Engineer: The target is a YCII-related domain-containing protein from an unclassified Corynebacterium.

Target sequence: MKTFLITYMYDTESSTIDQLRPPHRVFLAQLKEEGKLVGSGRLVEGTGAGNAIIILQLSENSTIADVENLLEDDPFCNHNAIDGRTIQVWDPTLKIWD

Starting minibinder sequence: SERRRRFREHKARMLRALYNAMAAISRGGVPSEEFLAAGRAGYEGFEPREREQQRAKLRRRARLAREFLPEAGRREIEEFVERVLNR

The two are predicted to dock like this:
């Protein structure tokens, strides 16, 4: 399995983000049912950039381009509601999930 | 390829219709005829051999959507999806 860390940046006071959060959660729930979602959630405080993360576990053959295509299904992305995102391949040397 | 690009476009159109319908229902309203027409256009754009799988996926998303809608709107999102899939 290959692990990806996605970080979203958006306006935390955006009414558009608030309106899209329920369908965004449906998108995440679908990924969870498919066995692709390790976890997701808001970044509520800290010193770094970013407002939310999504951690995916996909097949070893998966690429960043595959993740970009998958994220087009996310309402936050296909309604152009986010200001930016980053996608990184993550090597979780130590983890408590399989 | 051109086929994969068209597939993604139809999927995106259909999913946007579903998400817009959810937003309307969440506000106590009903999905507009424009959302329904957009959803149908997305669904009908798939190749016939793709449609069975896409019907199943959209229905599964509607069932998941119930968990994120007020009780009063849960039947409405499933009814919207059936109207998209069944002209």
């Amino acid at each position: 399995m290959k692990t990806f860390l996605i970080t979203y940046m958006y306006d935390t006071e955006s009414s558009t983000i608030d309106q899209l959060r329920p369908p965004h959660r449906v998108f995440l729930a679908q990924l969870k049912e498919e066995g692709k979602l390790v976890g997701s959630g808001r970044l509520v405080e800290g010193t770094g950039a970013g407002n939310a993360i999504i951690i995916l576990q996909l097949s070893e053959n998966s690429t960043i381009a595959d993740v970009e295509n998958l994220l087009e299904d996310d309402p936050f992305c296909n309604h152009n509601a986010i200001d930016g995102r980053t996608i990184q391949v993550w090597d979780p040397t130590l983890k408590i999930w399989d | 390829s051109e086929r994969r690009r068209r597939f993604r476009e139809h999927k995106a159109r259909m999913l946007r219709a579903l998400y817009n319908a959810m937003a309307a229902i969440s506000r106590g309203g009903v999905p507009s005829e424009e959302f329904l027409a957009a959803g149908r256009a997305g669904y009908e754009g798939f190749e016939p051999r793709e449609r069975e799988q896409q019907r199943a996926k959209l229905r599964r998303r509607a069932r998941l959507a119930r968990e994120f809608l007020p009780e009063a709107g849960r039947r409405e999102i499933e009814e919207f999806v059936e109207r998209v899939l069944n002209r």

Analyst: The structures and outcomes here all come from a prediction model, and real binding may differ.

Engineer: The first step is F68H, in the binder's third helix. The phenylalanine rests against target P22, R25, V26 and A29. What does histidine do?

Analyst: Predicted affinity stays about level, so the starting design remains the parent sequence. H68 reaches only R25 and V26, while binder Y19 gains a hydrogen bond to the backbone of target D73. That gain may offset the smaller ring's reduced coverage.

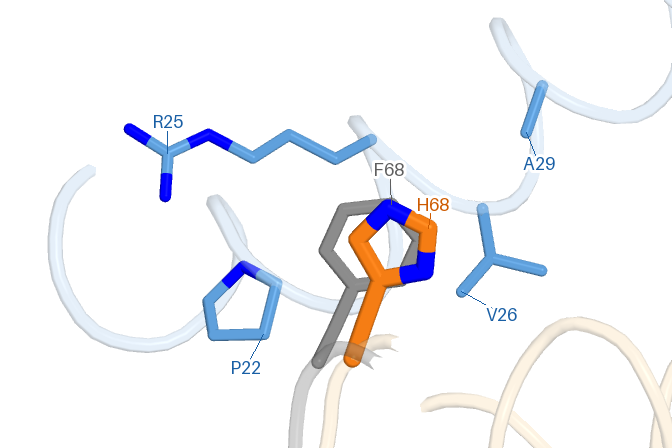
F68H beside target P22, R25, V26 and A29, with the old side chain gray, the new one orange and target residues blue. The close-ups each come from a single predicted structure, whose polar contacts are dashed; only those that persist from model to model count as bonds in the text.

Engineer: What about L15P, in the first helix, where the leucine lies against target D73?

Analyst: It is predicted to impair binding, and L15 stays. The variant has no reliable placement on the target. Proline lacks the backbone NH that a helix uses for hydrogen bonding, so it probably distorts this one.

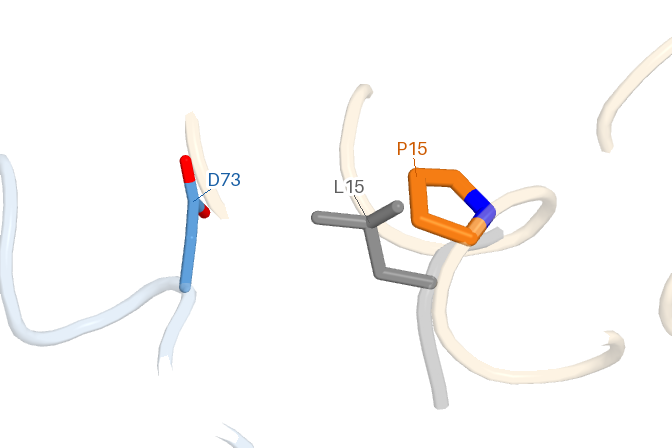
L15P shown with target D73.

Engineer: Binder L64, in the third helix, touches target A29, Q30 and E33. How does L64V fare?

Analyst: Predicted affinity falls, so the swap is dropped. The modelled complex is too uncertain to read contacts from. Valine is shorter and branches close to the backbone, which may cost both reach and helix stability.

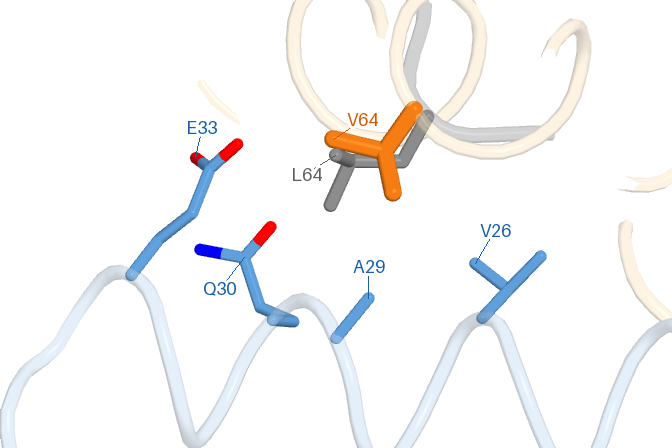
L64V among target V26, A29, Q30 and E33.

Engineer: In the first helix, N20 hydrogen-bonds to target H79. What happens with N20D?

Analyst: The predicted effect is positive, and D20 enters the parent sequence. It keeps the bond to H79, and its charged carboxylate may be a better partner for histidine than the neutral amide. Elsewhere, binder Y19 gains a hydrogen bond to the target's D73 backbone, and binder R61 meets target V26.

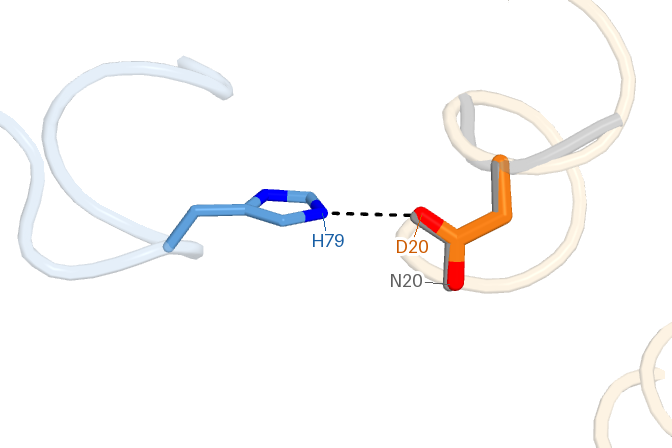
N20D next to target H79.

Engineer: Binder F68 now lies against target R25, V26 and A29. What does F68W do?

Analyst: Predicted affinity rises sharply, and the swap is carried forward. W68 touches R25 and V26, so its own contacts hardly explain the gain. Binder A12 adds a backbone hydrogen bond to target N78, binder K57 forms a salt bridge with target D73, and binder S26 replaces M22 against target P22. The larger ring may settle the whole binder into a better position.

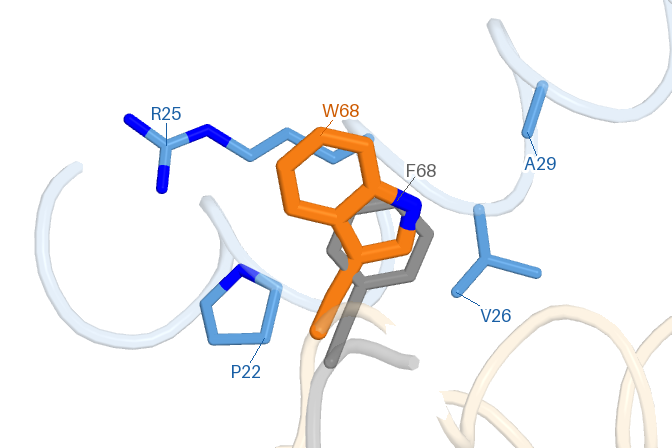
F68W with target P22, R25, V26 and A29.

Engineer: The next step pairs W68S with L69M. W68 contacts target R25 and V26, while L69, in a binder loop, only grazes target P22.

Analyst: Together they are expected to hurt badly, and neither is kept. S68 just brushes V26, M69 has no lasting contact, and binder S26 and R27 lose target P22 and Q19 respectively. Removing the ring is the likely cause, since phenylalanine, histidine and tryptophan all fare better, but the two swaps are not tested separately.

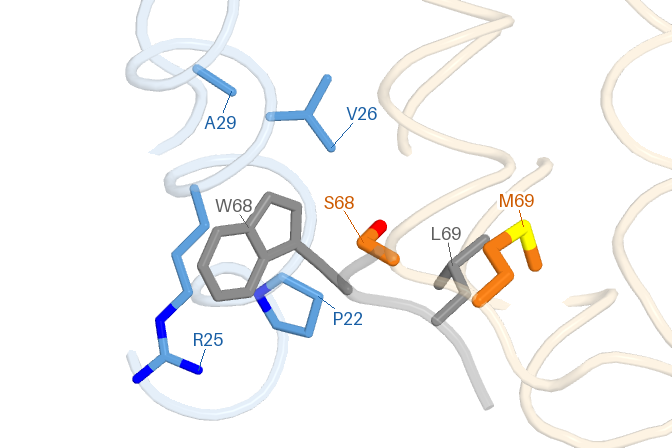
W68S and L69M with target P22, R25, V26 and A29.

Engineer: A12, in the first helix, has that backbone hydrogen bond to target N78. How about A12S?

Analyst: The predicted effect is strongly negative, so alanine stays. Serine also hydrogen-bonds to N78, but the salt bridges from binder R8 and K57 to target E72 and D73 disappear, as does binder Y19's contact with target H79. Accommodating the hydroxyl may shift the binder at those contacts' expense.

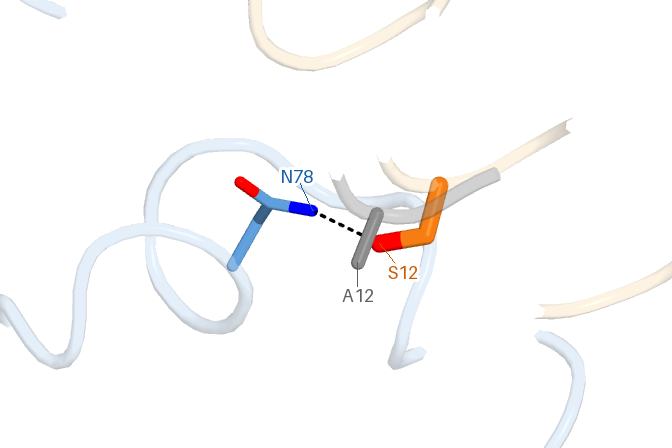
A12S beside target N78.

Engineer: What about R16V with R27F, both in the first helix? R16 leans on target H79, and R27 both touches and hydrogen-bonds to target Q19.

Analyst: Predicted affinity falls steeply, leaving the parent sequence unchanged. V16 contacts target N78 instead, and F27 touches Q19 without the hydrogen bond. Binder R8, K11 and A12 also lose interactions with target E72, D73 and N78 respectively. Hydrophobic replacements may suit these polar partners poorly, though either swap could be responsible.

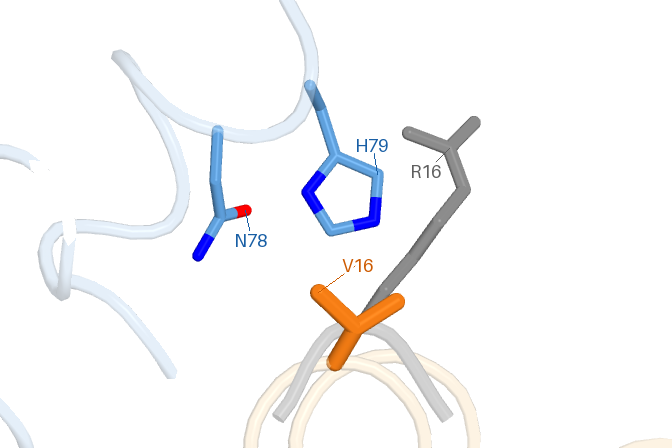
R16V with target N78 and H79.

Engineer: Another step combines G39A and K57R. G39, in the second helix, has no stable target contact, and K57, in the third, forms a salt bridge with target D73.

Analyst: The pair is predicted to improve binding, and both join the parent sequence. R57 keeps the bridge, A39 stays off the target, and binder R61 loses its packing against target Q30. The contacts do not explain the gain. Alanine might steady its helix, or arginine might pair better with aspartate.

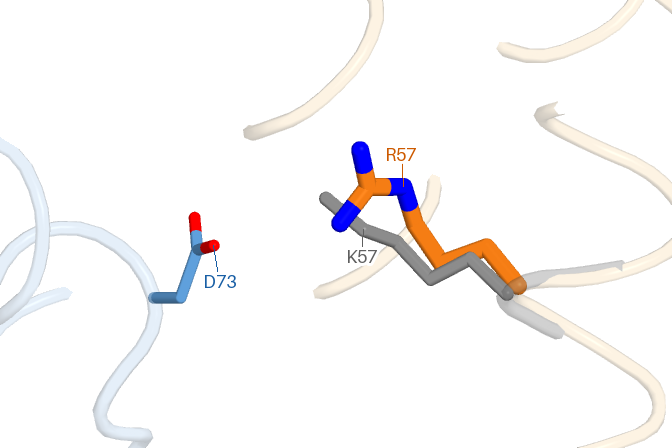
K57R beside target D73.

Engineer: And A12E with R27Y? Binder A12 has its backbone bond to target N78, and binder R27 rests on target Q19.

Analyst: That combination is expected to hurt and is discarded. E12 scarcely reaches N78, while Y27 keeps Q19 and adds a hydrogen bond to the backbone of target D18. Given A12S, position 12 may have little room beyond alanine, but the tyrosine could also contribute to the loss.

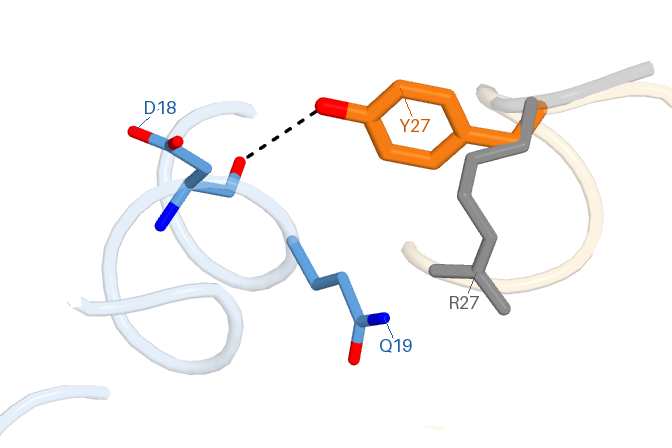
R27Y with target D18 and Q19.

Engineer: Binder L64 currently sits against target A29 and Q30. What comes of L64Y?

Analyst: It is predicted to impair binding severely, so leucine is retained. Tyrosine touches target V26, A29, Q30 and E33 and hydrogen-bonds to E33, and binder D20 gains packing against target H79. However, binder R60 loses its salt bridge to target E34. More contact need not mean a better fit. With valine also unfavorable, leucine's size and shape seem well matched to this spot.

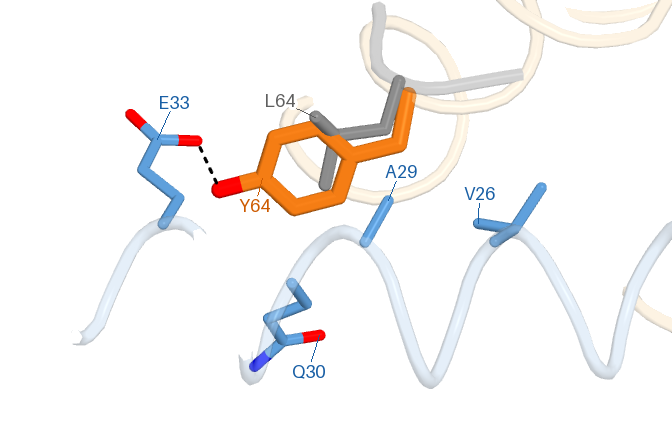
L64Y among target V26, A29, Q30 and E33.

Engineer: R61, in the same helix, touches target V26 and hydrogen-bonds to target Q30. What comes of R61Y?

Analyst: Predicted affinity rises, and Y61 becomes part of the parent sequence. It preserves both interactions and also lies against Q30. Tyrosine plausibly suits this mixed surface because its ring can cover nonpolar atoms while its hydroxyl can hydrogen-bond.

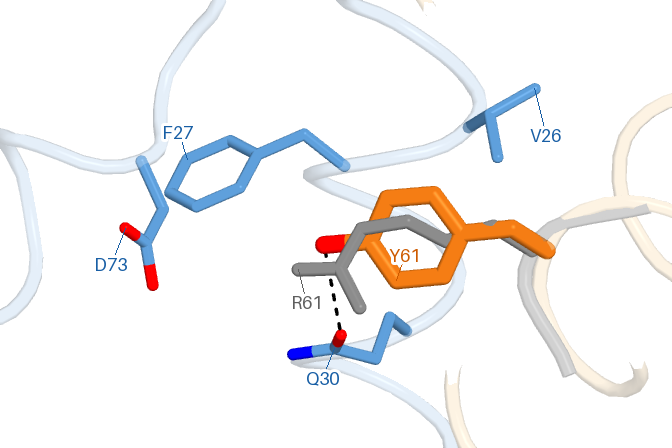
R61Y with target V26, F27, Q30 and D73.

Engineer: In the first helix, M22 contacts target P23 and V26. How does M22I compare?

Analyst: The predicted effect is roughly neutral, and methionine stays. I22 touches target P22 and P23. Binder Y19 and A23 gain packing against target D73 and P23 respectively, while binder R60 loses target Q30. It looks like an even trade of contacts.

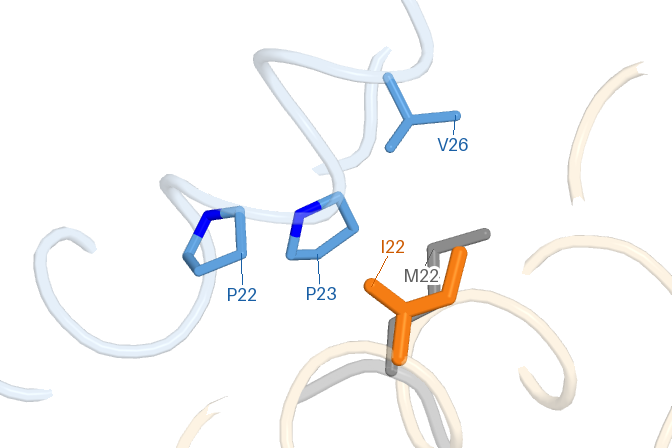
M22I beside target P22, P23 and V26.

Engineer: E50, in the third helix, makes no persistent contact with the target. What does E50Q do?

Analyst: Predicted affinity hardly moves, so the swap is not adopted. Glutamine finds no partner on the target either, which suggests this charge matters little to the interface.

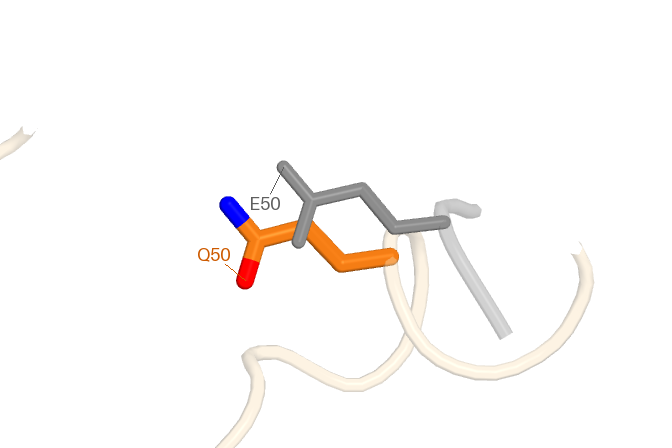
E50Q, with no target residue near enough to draw.

Engineer: A23, in the first helix, lightly brushes target Q19 and P23. What about A23L?

Analyst: The predicted effect is negative, and A23 remains. Leucine settles against P23, binder W68 gains target P22 and P23, and binder R8 reaches target N69. But binder M22 loses target P23 and V26, and binder S26 loses target P22. The added bulk probably displaces its neighbors.

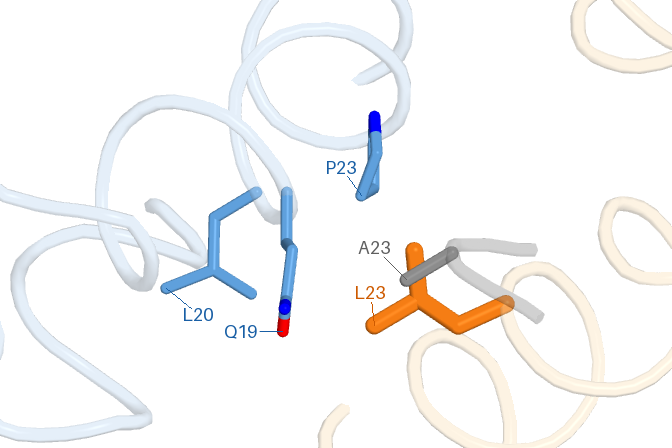
A23L with target Q19, L20 and P23.

Engineer: R51, in the third helix, has no regular partner on the target. How does R51K fare?

Analyst: Predicted affinity is essentially unchanged, and the parent sequence stands. Lysine also stays off the target. Binder R16 loses a hydrogen bond to the target's N78 backbone and binder R60 loses packing against target Q30, apparently at little cost.

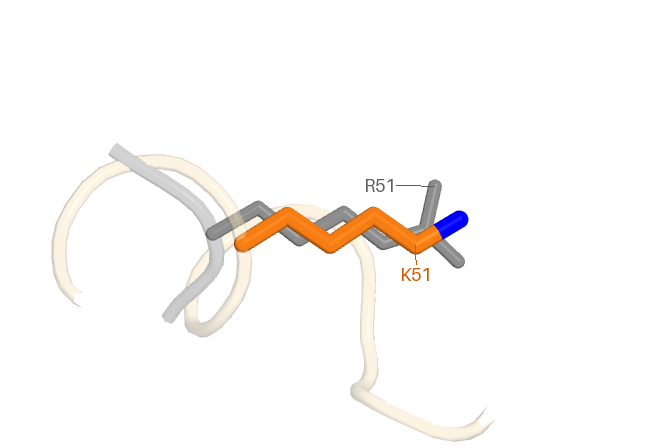
R51K, with no target residue close enough to show.

Engineer: Which design comes out best overall?

Analyst: The one carrying N20D, G39A, K57R, R61Y and F68W. Its predicted affinity is far above that of the starting design, and its interface is modelled with confidence.

Final sequence: SERRRRFREHKARMLRALYDAMAAISRGGVPSEEFLAAARAGYEGFEPREREQQRARLRRYARLAREWLPEAGRREIEEFVERVLNR

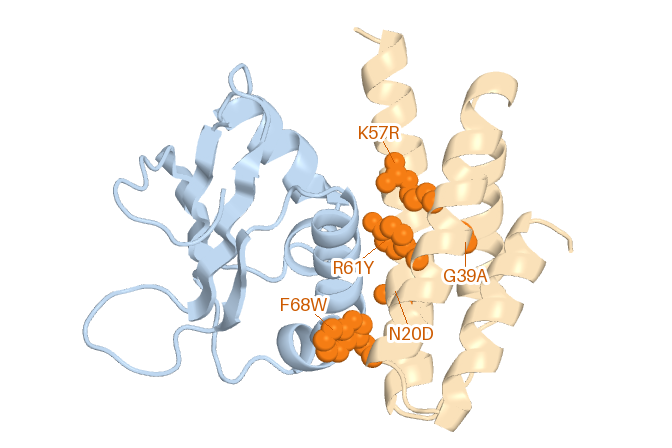
The whole final complex, with the target pale blue, the binder pale orange and side chains that differ from the start as orange spheres.

Engineer: So what does this target want from a binder?

Analyst: The predictions favor two binder helices laid across its largely helical surface. On the first, positive R8 and K11 pair with target E72 and D73, and L15 also rests on D73. A small A12 sits by target N78, R16 reaches N78 and H79, and an aspartate at 20 hydrogen-bonds to H79. Aromatic Y19 spans target P23, P75, N78 and H79. Methionine or isoleucine at 22 covers target P23, while S26 and R27 meet target P22 and Q19.

On the third helix, they favor tyrosine at 61 against target V26 and Q30, leucine at 64 against target A29, Q30 and E33, and especially tryptophan at 68 against target R25. Binder R60 and R63 supply positive charges for target E34 and E33. Binder A39 and R57 are supported only as a pair, and R57's salt bridge is not among the final contacts.

The predictions argue against proline at 15, serine at 12, leucine at 23, and valine or tyrosine at 64. Paired swaps also suggest caution about removing the ring at 68 or the arginines at 16 and 27. Above all, a new local contact is often expected to hurt when it costs established salt bridges or neighboring packing.